The target was an LpdD-like, chaperone-like domain-containing protein from Bacillota, or possibly just one domain of it. The site lay mostly across two helices and their neighbouring loops, where alanines and leucines sat among charged side chains.

This was the target's sequence: MSSEFCFACTVLGAPLTARLQPLDGGMRAEIYGGTRPHIGAVSIAGPDGKVSTTQFPAHRDGVVSARWAGALAAAGYRPAVVLAGIHYDHLDRAGIDQVVQATEHLLHQALEALAATS

The binder was a nanobody of 122 residues, which began as: QVQLQESGGGLVQAGGSLRLSCAASGSTSGILVMGWYRQAPGKEREFVATILRGGTANYADSVKGRFTISRDNAKNTVYLQMNSLKPEDTAVYYCAVLRRESEDSLDFGEYWGQGTQVTVSS

Here is the predicted structure of the unmutated complex.
Amino acid sequence: MSSEFCFACTVLGAPLTARLQPLDGGMRAEIYGGTRPHIGAVSIAGPDGKVSTTQFPAHRDGVVSARWAGALAAAGYRPAVVLAGIHYDHLDRAGIDQVVQATEHLLHQALEALAATS
Amino acid sequence: QVQLQESGGGLVQAGGSLRLSCAASGSTSGILVMGWYRQAPGKEREFVATILRGGTANYADSVKGRFTISRDNAKNTVYLQMNSLKPEDTAVYYCAVLRRESEDSLDFGEYWGQGTQVTVSS
Repeated sequence: MSSEFCFACTVLGAPLTARLQPLDGGMRAEIYGGTRPHIGAVSIAGPDGKVSTTQFPAHRDGVVSARWAGALAAAGYRPAVVLAGIHYDHLDRAGIDQVVQATEHLLHQALEALAATS
Repeated sequence: QVQLQESGGGLVQAGGSLRLSCAASGSTSGILVMGWYRQAPGKEREFVATILRGGTANYADSVKGRFTISRDNAKNTVYLQMNSLKPEDTAVYYCAVLRRESEDSLDFGEYWGQGTQVTVSS
């Protein structure tokens, strides 16, 4: 029996949400948020654990989706399919760093929760 | 900072069984995932099985139903029970660990053993 895991935080005044669904040894995950959540990239870790990413023009969500796909595959979830879509208007470097760090914290929460479930 | 020591490999007839063990030592707090990978001659290393701290196990399709992964958290040891072995299972088997590096780190470290040979004769 698989169930959905959901994690969220607030960063730069807007929500950031991660949803994960284990599917028969694989994983479907979504990371989205900011002022206008969207679909900016998809990353897939295949049975061999290698990650491929399709990213729409003018988006950088592929860094996040690829990072998550690799981590989930290392935990043994293969295939792992990760969508990312995070948007904030007019971020400077410090704002971008805060968003990236928040996605890393959510990834840590997700992996710890998956590791704790028996 | 994590050292991994595999044992239990060897030569076995097709249809037979082997049990692999891997003990982790050193900085073992923060270990989230323990697992097994294998590499046959001329092939890339491939995933076999992982087990998370809470007991959730994931398997490659090629070994489901024949291999069982387990772990003893008190001993920081992971086991792979391999039954109904086939010549295609012949490979060097590597123990692997995914560990949170520290309380302050946002990265996970991957640690690998030296490998143990499993040879399945027909």

The structures and effects described here came from computation, so take them as plausible predictions that no experiment has checked. Residues are numbered sequentially along each chain, not by an antibody scheme.

At the start, the nanobody's CDR3 lay along the target's last helix, from Gln101 to Glu112. CDR1 and CDR2 covered the end of that helix and the patch around target Ala75 and Gly76, while the framework reached target Lys50 and Arg78. Each variant was built on, and compared with, the best design so far, which I'll call the incumbent.

The first variant was L52F, in CDR2, where leucine rested against the target's Leu114 and Ala115. The modelled interaction got much weaker, and the starting design stayed. No reliable pose emerged, so we could only suspect that this version of the binder did not accommodate the ring.

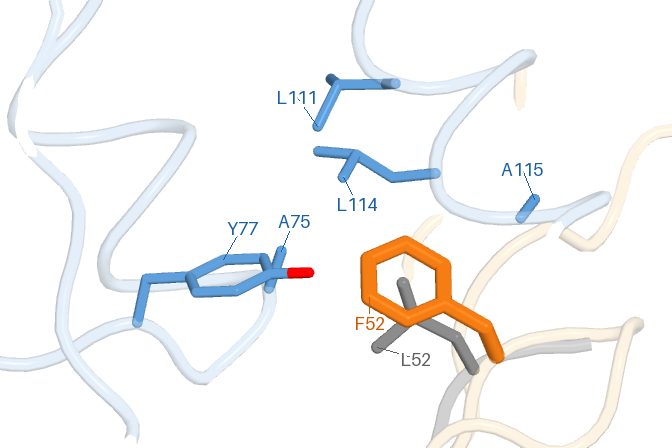
Here is L52F near target Ala75, Tyr77, Leu114 and Ala115, with the old side chain gray, the new one orange and target residues blue. Only one of the repeated predictions is pictured each time, with dashes for its possible hydrogen bonds; the text follows the consensus of the predictions, so the two can differ.

D107S changed a CDR3 aspartate that sat close to a like charge, the target's Glu104. This was expected to make little difference, and it was not kept. Serine found no lasting contact, and the repulsion it removed had apparently cost little.

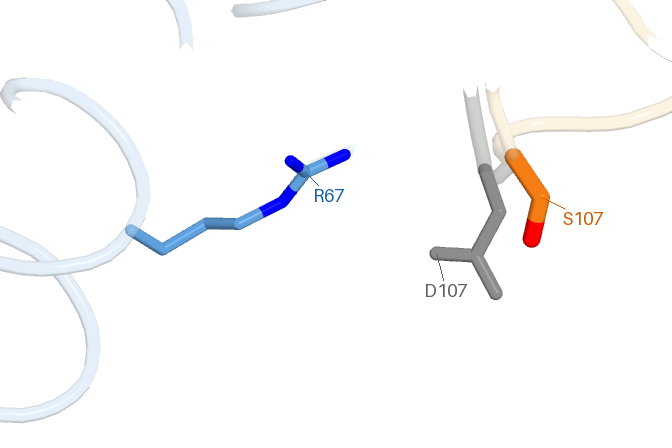
This is D107S, with target Arg67.

The next variant paired D107K, at that same aspartate, with F108L, whose phenylalanine lay against target His108 and Leu111. The modelled interaction got stronger, and this became the incumbent. Lysine had no steady partner, while leucine touched only target Leu111. A smaller side chain may have let CDR3 settle better, though this comparison could not separate that from the charge reversal.

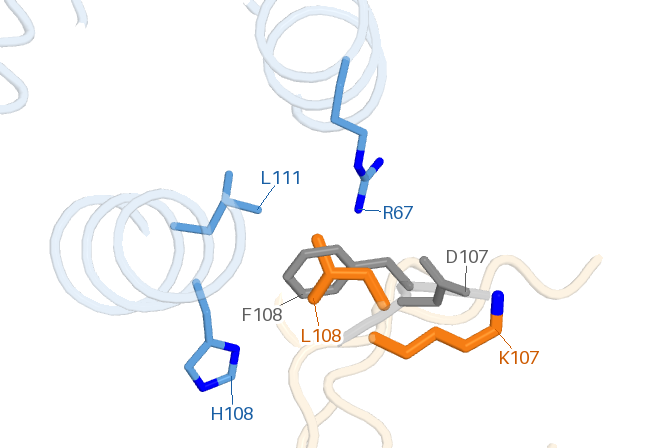
F108L and D107K appear with target Arg67, His108 and Leu111.

R100Y replaced a CDR3 arginine that leaned on target His108 and formed a salt bridge with Glu112. The change was expected to help greatly, and it was carried forward. Tyrosine gave up the salt bridge and lay against target His108 and Leu111. Covering that partly hydrophobic patch with a ring was probably worth more than a charge pair competing with water.

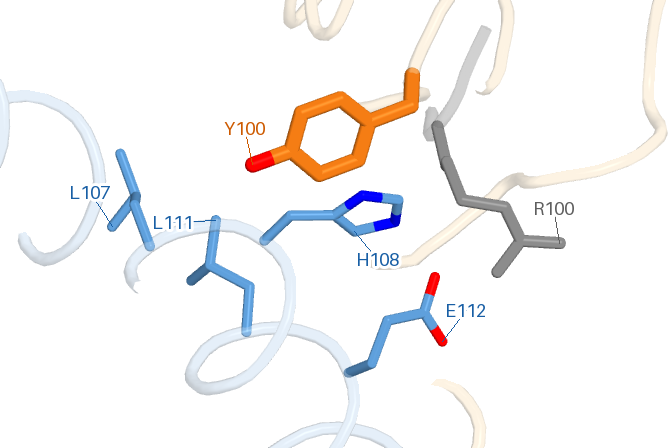
R100Y is shown beside target Leu107, His108, Leu111 and Glu112.

Then came T56R with E110L. The CDR2 threonine hydrogen-bonded to the backbone of target Thr117; the CDR3 glutamate had no regular partner. The modelled interaction stayed about level, so neither change was kept. Arg56 bonded to the backbones of target Asp24 and Thr117 and touched Ser118, while the new leucine stayed unengaged. Elsewhere in the binder, Arg53 and Asn58 gained hydrogen bonds, but Thr50 lost target Ala75 and Leu52 lost target Leu114. Gains and losses may have cancelled.

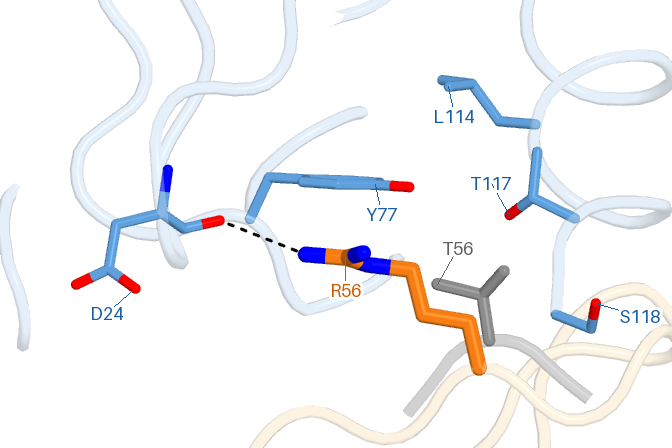
Here T56R is drawn with target Asp24, Leu114, Thr117 and Ser118.

L108F put phenylalanine back in CDR3, where leucine now only grazed target Arg67, Ala71 and Leu111. It was expected to hurt badly and was dropped. The binder could no longer be placed with confidence, suggesting that size mattered here even though the leucine touched so little.

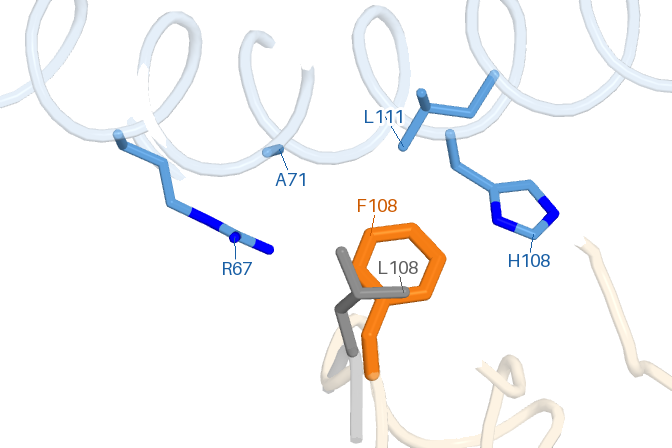
This view shows L108F with target Arg67, Ala71, His108 and Leu111.

L32Y and R53K came together. The CDR1 leucine contacted target Leu111, Glu112 and Ala115, and the CDR2 arginine formed a salt bridge with that glutamate and touched the same alanine. The modelled interaction weakened sharply, and the incumbent stood. There was no dependable pose to inspect. Tyrosine may have crowded the helix, or lysine may have lacked arginine's reach.

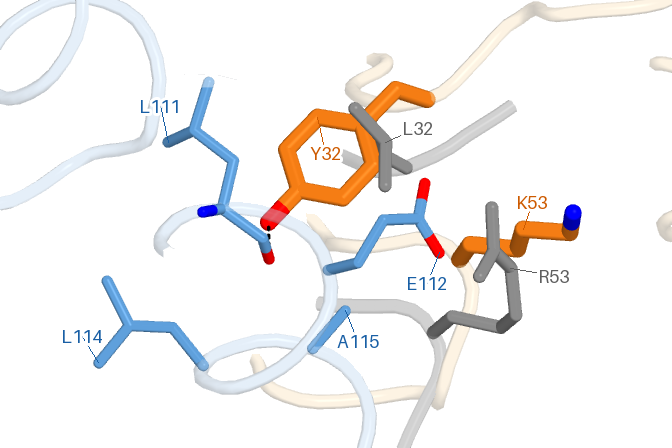
L32Y and R53K appear alongside target Leu111, Glu112 and Ala115.

Another variant combined V33T in CDR1 with N58M in CDR2. The valine had touched target Ala75, and the asparagine target Gly76 and Tyr77. Together they were expected to hurt, and were set aside. The binder took a different pose, with threonine on target Gln101 and methionine on Gln101, Ala102 and His105. Either change might have loosened the original fit.

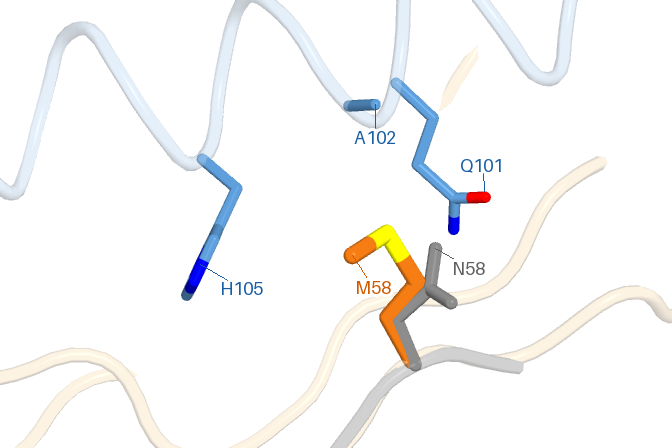
N58M is shown with target Gln101, Ala102 and His105, the old binder laid onto the new pose.

Next were T50I and Y100D. The CDR2 threonine sat on target Ala75 and Gly76, hydrogen-bonding to the alanine's backbone, and the tyrosine covered target His108 and Leu111. The result was a far weaker modelled interaction, with no trustworthy pose, and the variant was discarded. Isoleucine had no hydroxyl to offer, and aspartate put a charge where a ring had been; either could have been responsible.

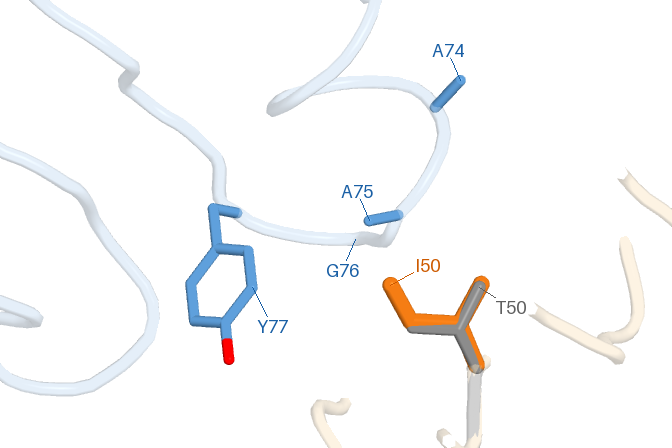
T50I appears with target Ala74 through Tyr77, the variant laid onto the earlier design's pose.

Y100R with L108F restored two starting residues, replacing the tyrosine on target His108 and Leu111 and the leucine that brushed Arg67, Ala71 and Leu111. This was expected to hurt a great deal, so the incumbent remained. Arginine regained its salt bridge to target Glu112, and phenylalanine its contacts with His108 and Leu111, while binder Leu98 lost target Ala74. Those restored contacts looked attractive, but they seem to have come with a poorer fit for the loop.

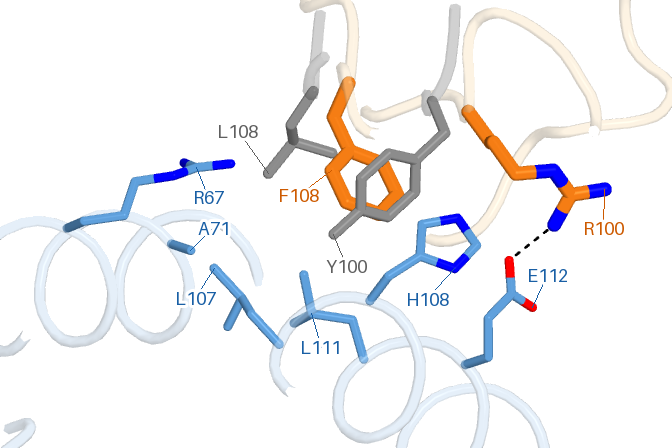
Here are Y100R and L108F with target His108, Leu111 and Glu112.

R53Y and L108P replaced the arginine paired with target Glu112 and the leucine at the edge of target Leu111. The modelled interaction became much weaker, and both changes were left behind. With no clear pose, the cause stayed open: tyrosine could not form the salt bridge, and proline may have distorted CDR3.

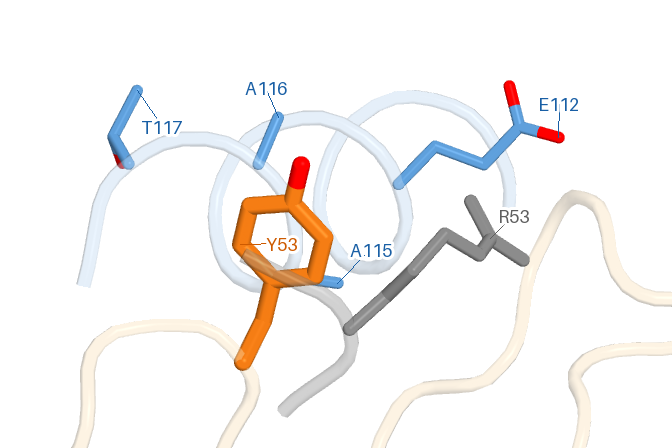
R53Y is drawn near target Glu112, Ala115 and Thr117.

L32F and Y100N changed two residues that shared target Leu111, the leucine also touching Glu112 and Ala115, and the tyrosine His108. The pair was expected to hurt severely and was not adopted. No convincing pose was found. Extra bulk in CDR1, the missing ring in CDR3, or both could have explained it.

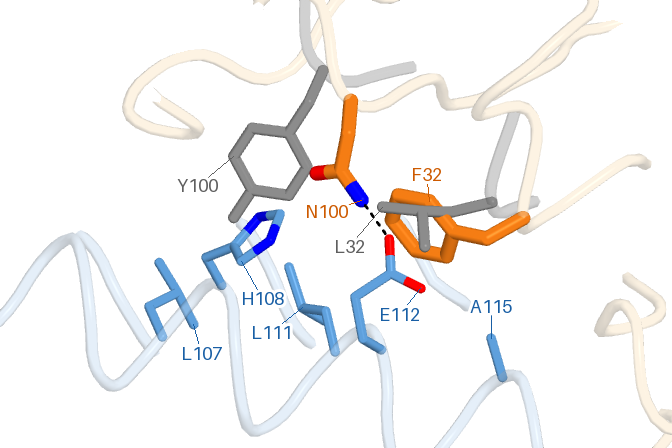
L32F and Y100N are shown with target His108, Leu111, Glu112 and Ala115.

L52A and T56S trimmed two CDR2 side chains, the leucine against target Leu114 and Ala115 and the threonine bonded to the backbone of target Thr117. The modelled interaction got far weaker, leaving the incumbent in place. The pose was uncertain. Since serine kept a hydroxyl, I would suspect the lost hydrophobic bulk of leucine, though that change was not tested alone.

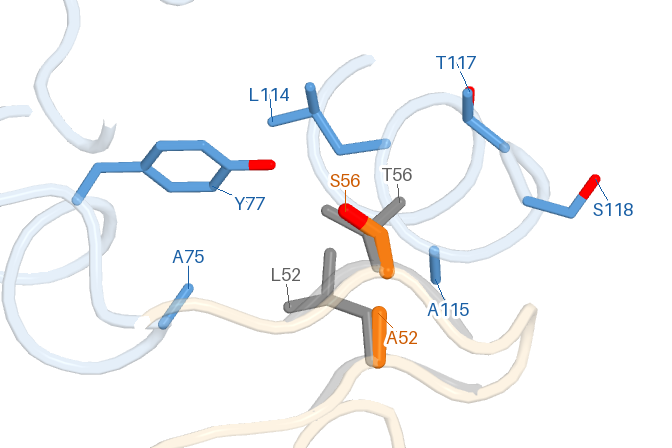
L52A and T56S appear with target Leu114, Ala115 and Thr117, the variant laid onto the earlier design's pose.

L52F and T56R enlarged those same two residues, which still contacted target Leu114, Ala115 and Thr117. The combination was expected to help, and it became the incumbent. Phenylalanine kept the leucine's partners and added target Ala75 and Tyr77, while arginine lay on target Leu114 and hydrogen-bonded to its backbone. In exchange, binder Leu32 lost target Glu112, and Tyr100 lost target Leu111. Both changes had appeared before without benefit, so the ring's value probably depended on its new neighbour, the altered CDR3, or both.

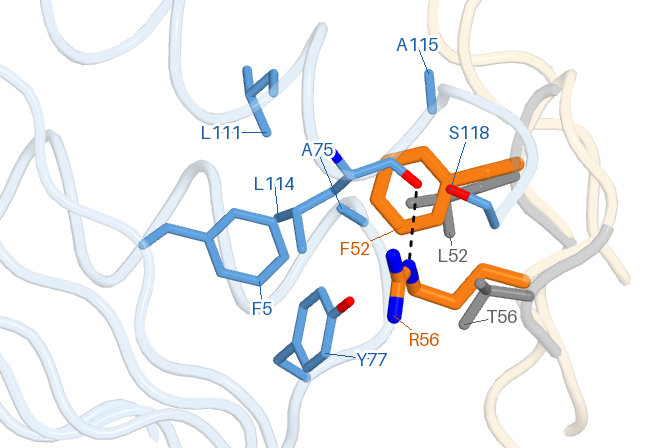
This is L52F with T56R, among target Ala75, Tyr77, Leu114 and Ala115.

R56H then exchanged the arginine that held target Leu114. The modelled interaction got weaker, so arginine stayed. Histidine made a backbone-to-backbone hydrogen bond with target Thr117 and touched Ser118, and binder Asn58 lost target Tyr77. Engaging the end of the helix seemed more useful than engaging only the tail beyond it.

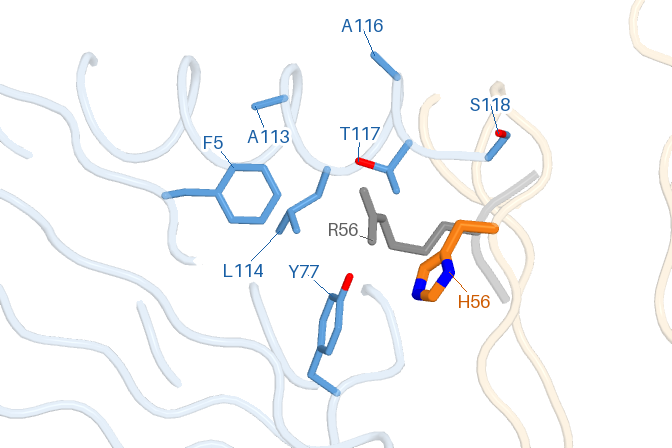
R56H is seen with target Tyr77, Leu114, Thr117 and Ser118.

L108F was tried on this incumbent too, where the leucine still made only glancing contact with target Arg67, Ala71 and Leu111. It was expected to hurt greatly, and leucine was retained. Phenylalanine rested on target Leu111, but binder Leu98 lost target Ala75. The larger side chain may have propped another part of CDR3 away from the surface.

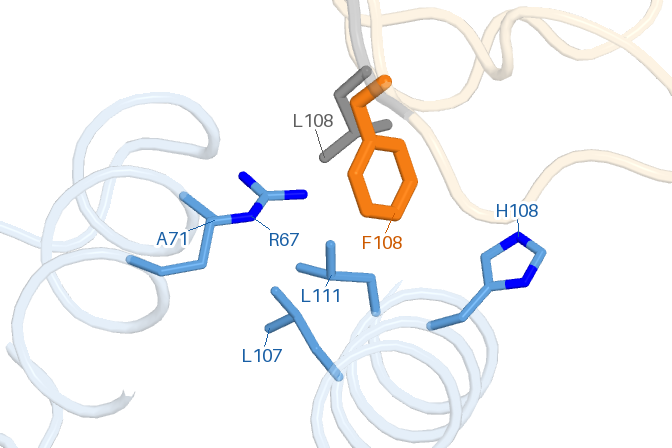
L108F appears here with target Arg67, Ala71, Leu107 and Leu111.

S105E changed a CDR3 serine that had no consistent contact with the target. The modelled interaction grew stronger, giving a new incumbent. The glutamate made a hydrogen bond through its backbone to target His108. The binder's Leu32 and Tyr100 recovered target Glu112 and Leu111, respectively, and its Arg56 reached Ser118. Because the new bond did not use the side chain, the benefit may have been indirect, through the loop's shape.

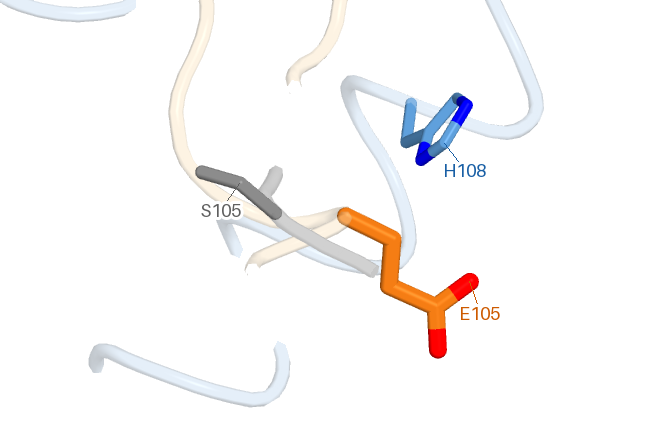
S105E is shown with target His108.

L98Y and L106S altered two CDR3 leucines, the first on target Ala74 and Ala75, the second on target Gln101, Glu104 and His105. They were expected to hurt badly and were rejected. No pose was secure. Tyrosine might have been too large for the alanine patch, or serine too small to cover the helix.

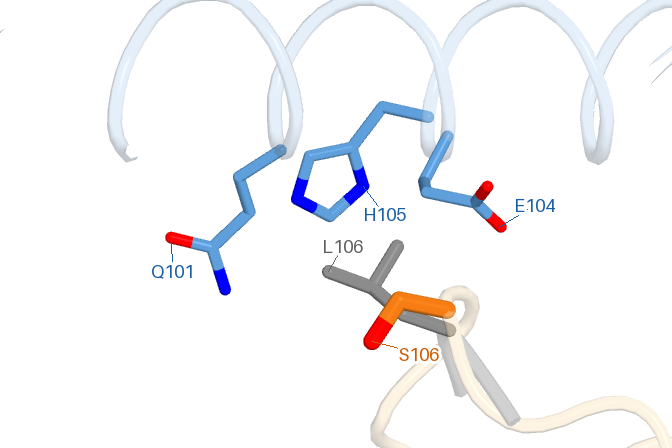
Here is L106S with target Gln101, Glu104 and His105.

T50Y and L106F put rings in place of the threonine on target Ala75 and Gly76 and the leucine on target Gln101, Glu104 and His105. The modelled interaction weakened greatly, and the incumbent held. Without a credible pose the contacts offered no explanation, although crowding at either position was plausible.

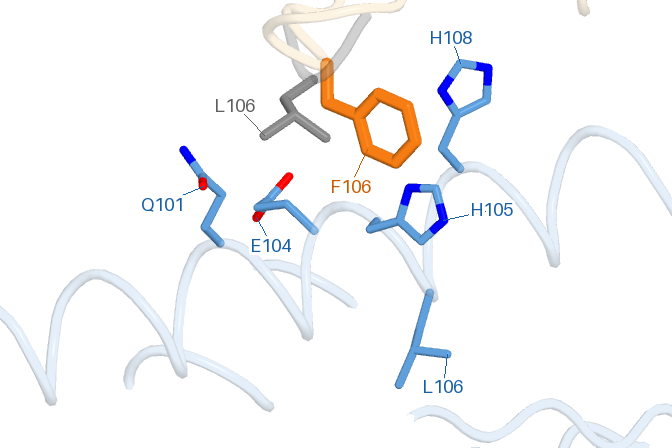
The binder's L106F is drawn with target Gln101, Glu104 and His105, the variant laid onto the earlier design's pose.

The best design overall therefore carried L52F, T56R, R100Y, S105E, D107K and F108L. Its interface was confidently predicted, and its modelled interaction was far stronger than the starting design's.

Its sequence was: QVQLQESGGGLVQAGGSLRLSCAASGSTSGILVMGWYRQAPGKEREFVATIFRGGRANYADSVKGRFTISRDNAKNTVYLQMNSLKPEDTAVYYCAVLRYESEDELKLGEYWGQGTQVTVSS

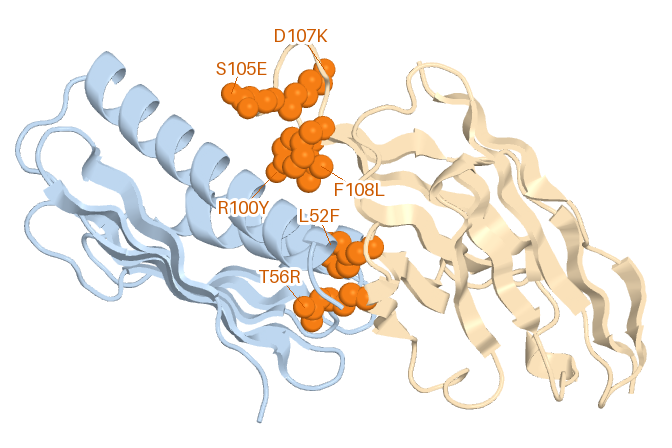
The whole final complex has the target in pale blue and the binder in pale orange, with side chains that differ from the start as orange spheres.

So what did this target want from a binder? The clearest predictions, from single changes, concerned CDR3. They favored tyrosine over arginine at binder position 100, lying on target His108 and Leu111, and leucine over phenylalanine at 108, even though the ring touched the target more firmly. They also favored glutamate over serine at 105. Removing the negative charge at 107 did little by itself.

In CDR2, the predictions favored phenylalanine at 52, spanning target Ala75, Tyr77, Leu114 and Ala115, alongside a long arginine at 56 holding the helix end. That preference depended on context, since the same ring alone was expected to hurt the starting design badly.

They also favored keeping the binder's leucines at 32, 98 and 106, its compact Val33, Thr50 and Asn58 around target Ala75 and Gly76, and its Arg53 paired with target Glu112. Those positions were changed only in pairs, so their individual roles were less certain. The framework's contacts with target Asp24, Lys50 and Arg78 went untested.

What the predictions discouraged were variants that put rings at binder positions 32, 50, 53, 98, 106 or 108, or shrank the side chains at 52, 100 or 106. On this surface, they favored hydrophobic side chains sized to the space available, with polar residues placed to meet the target's exposed backbone.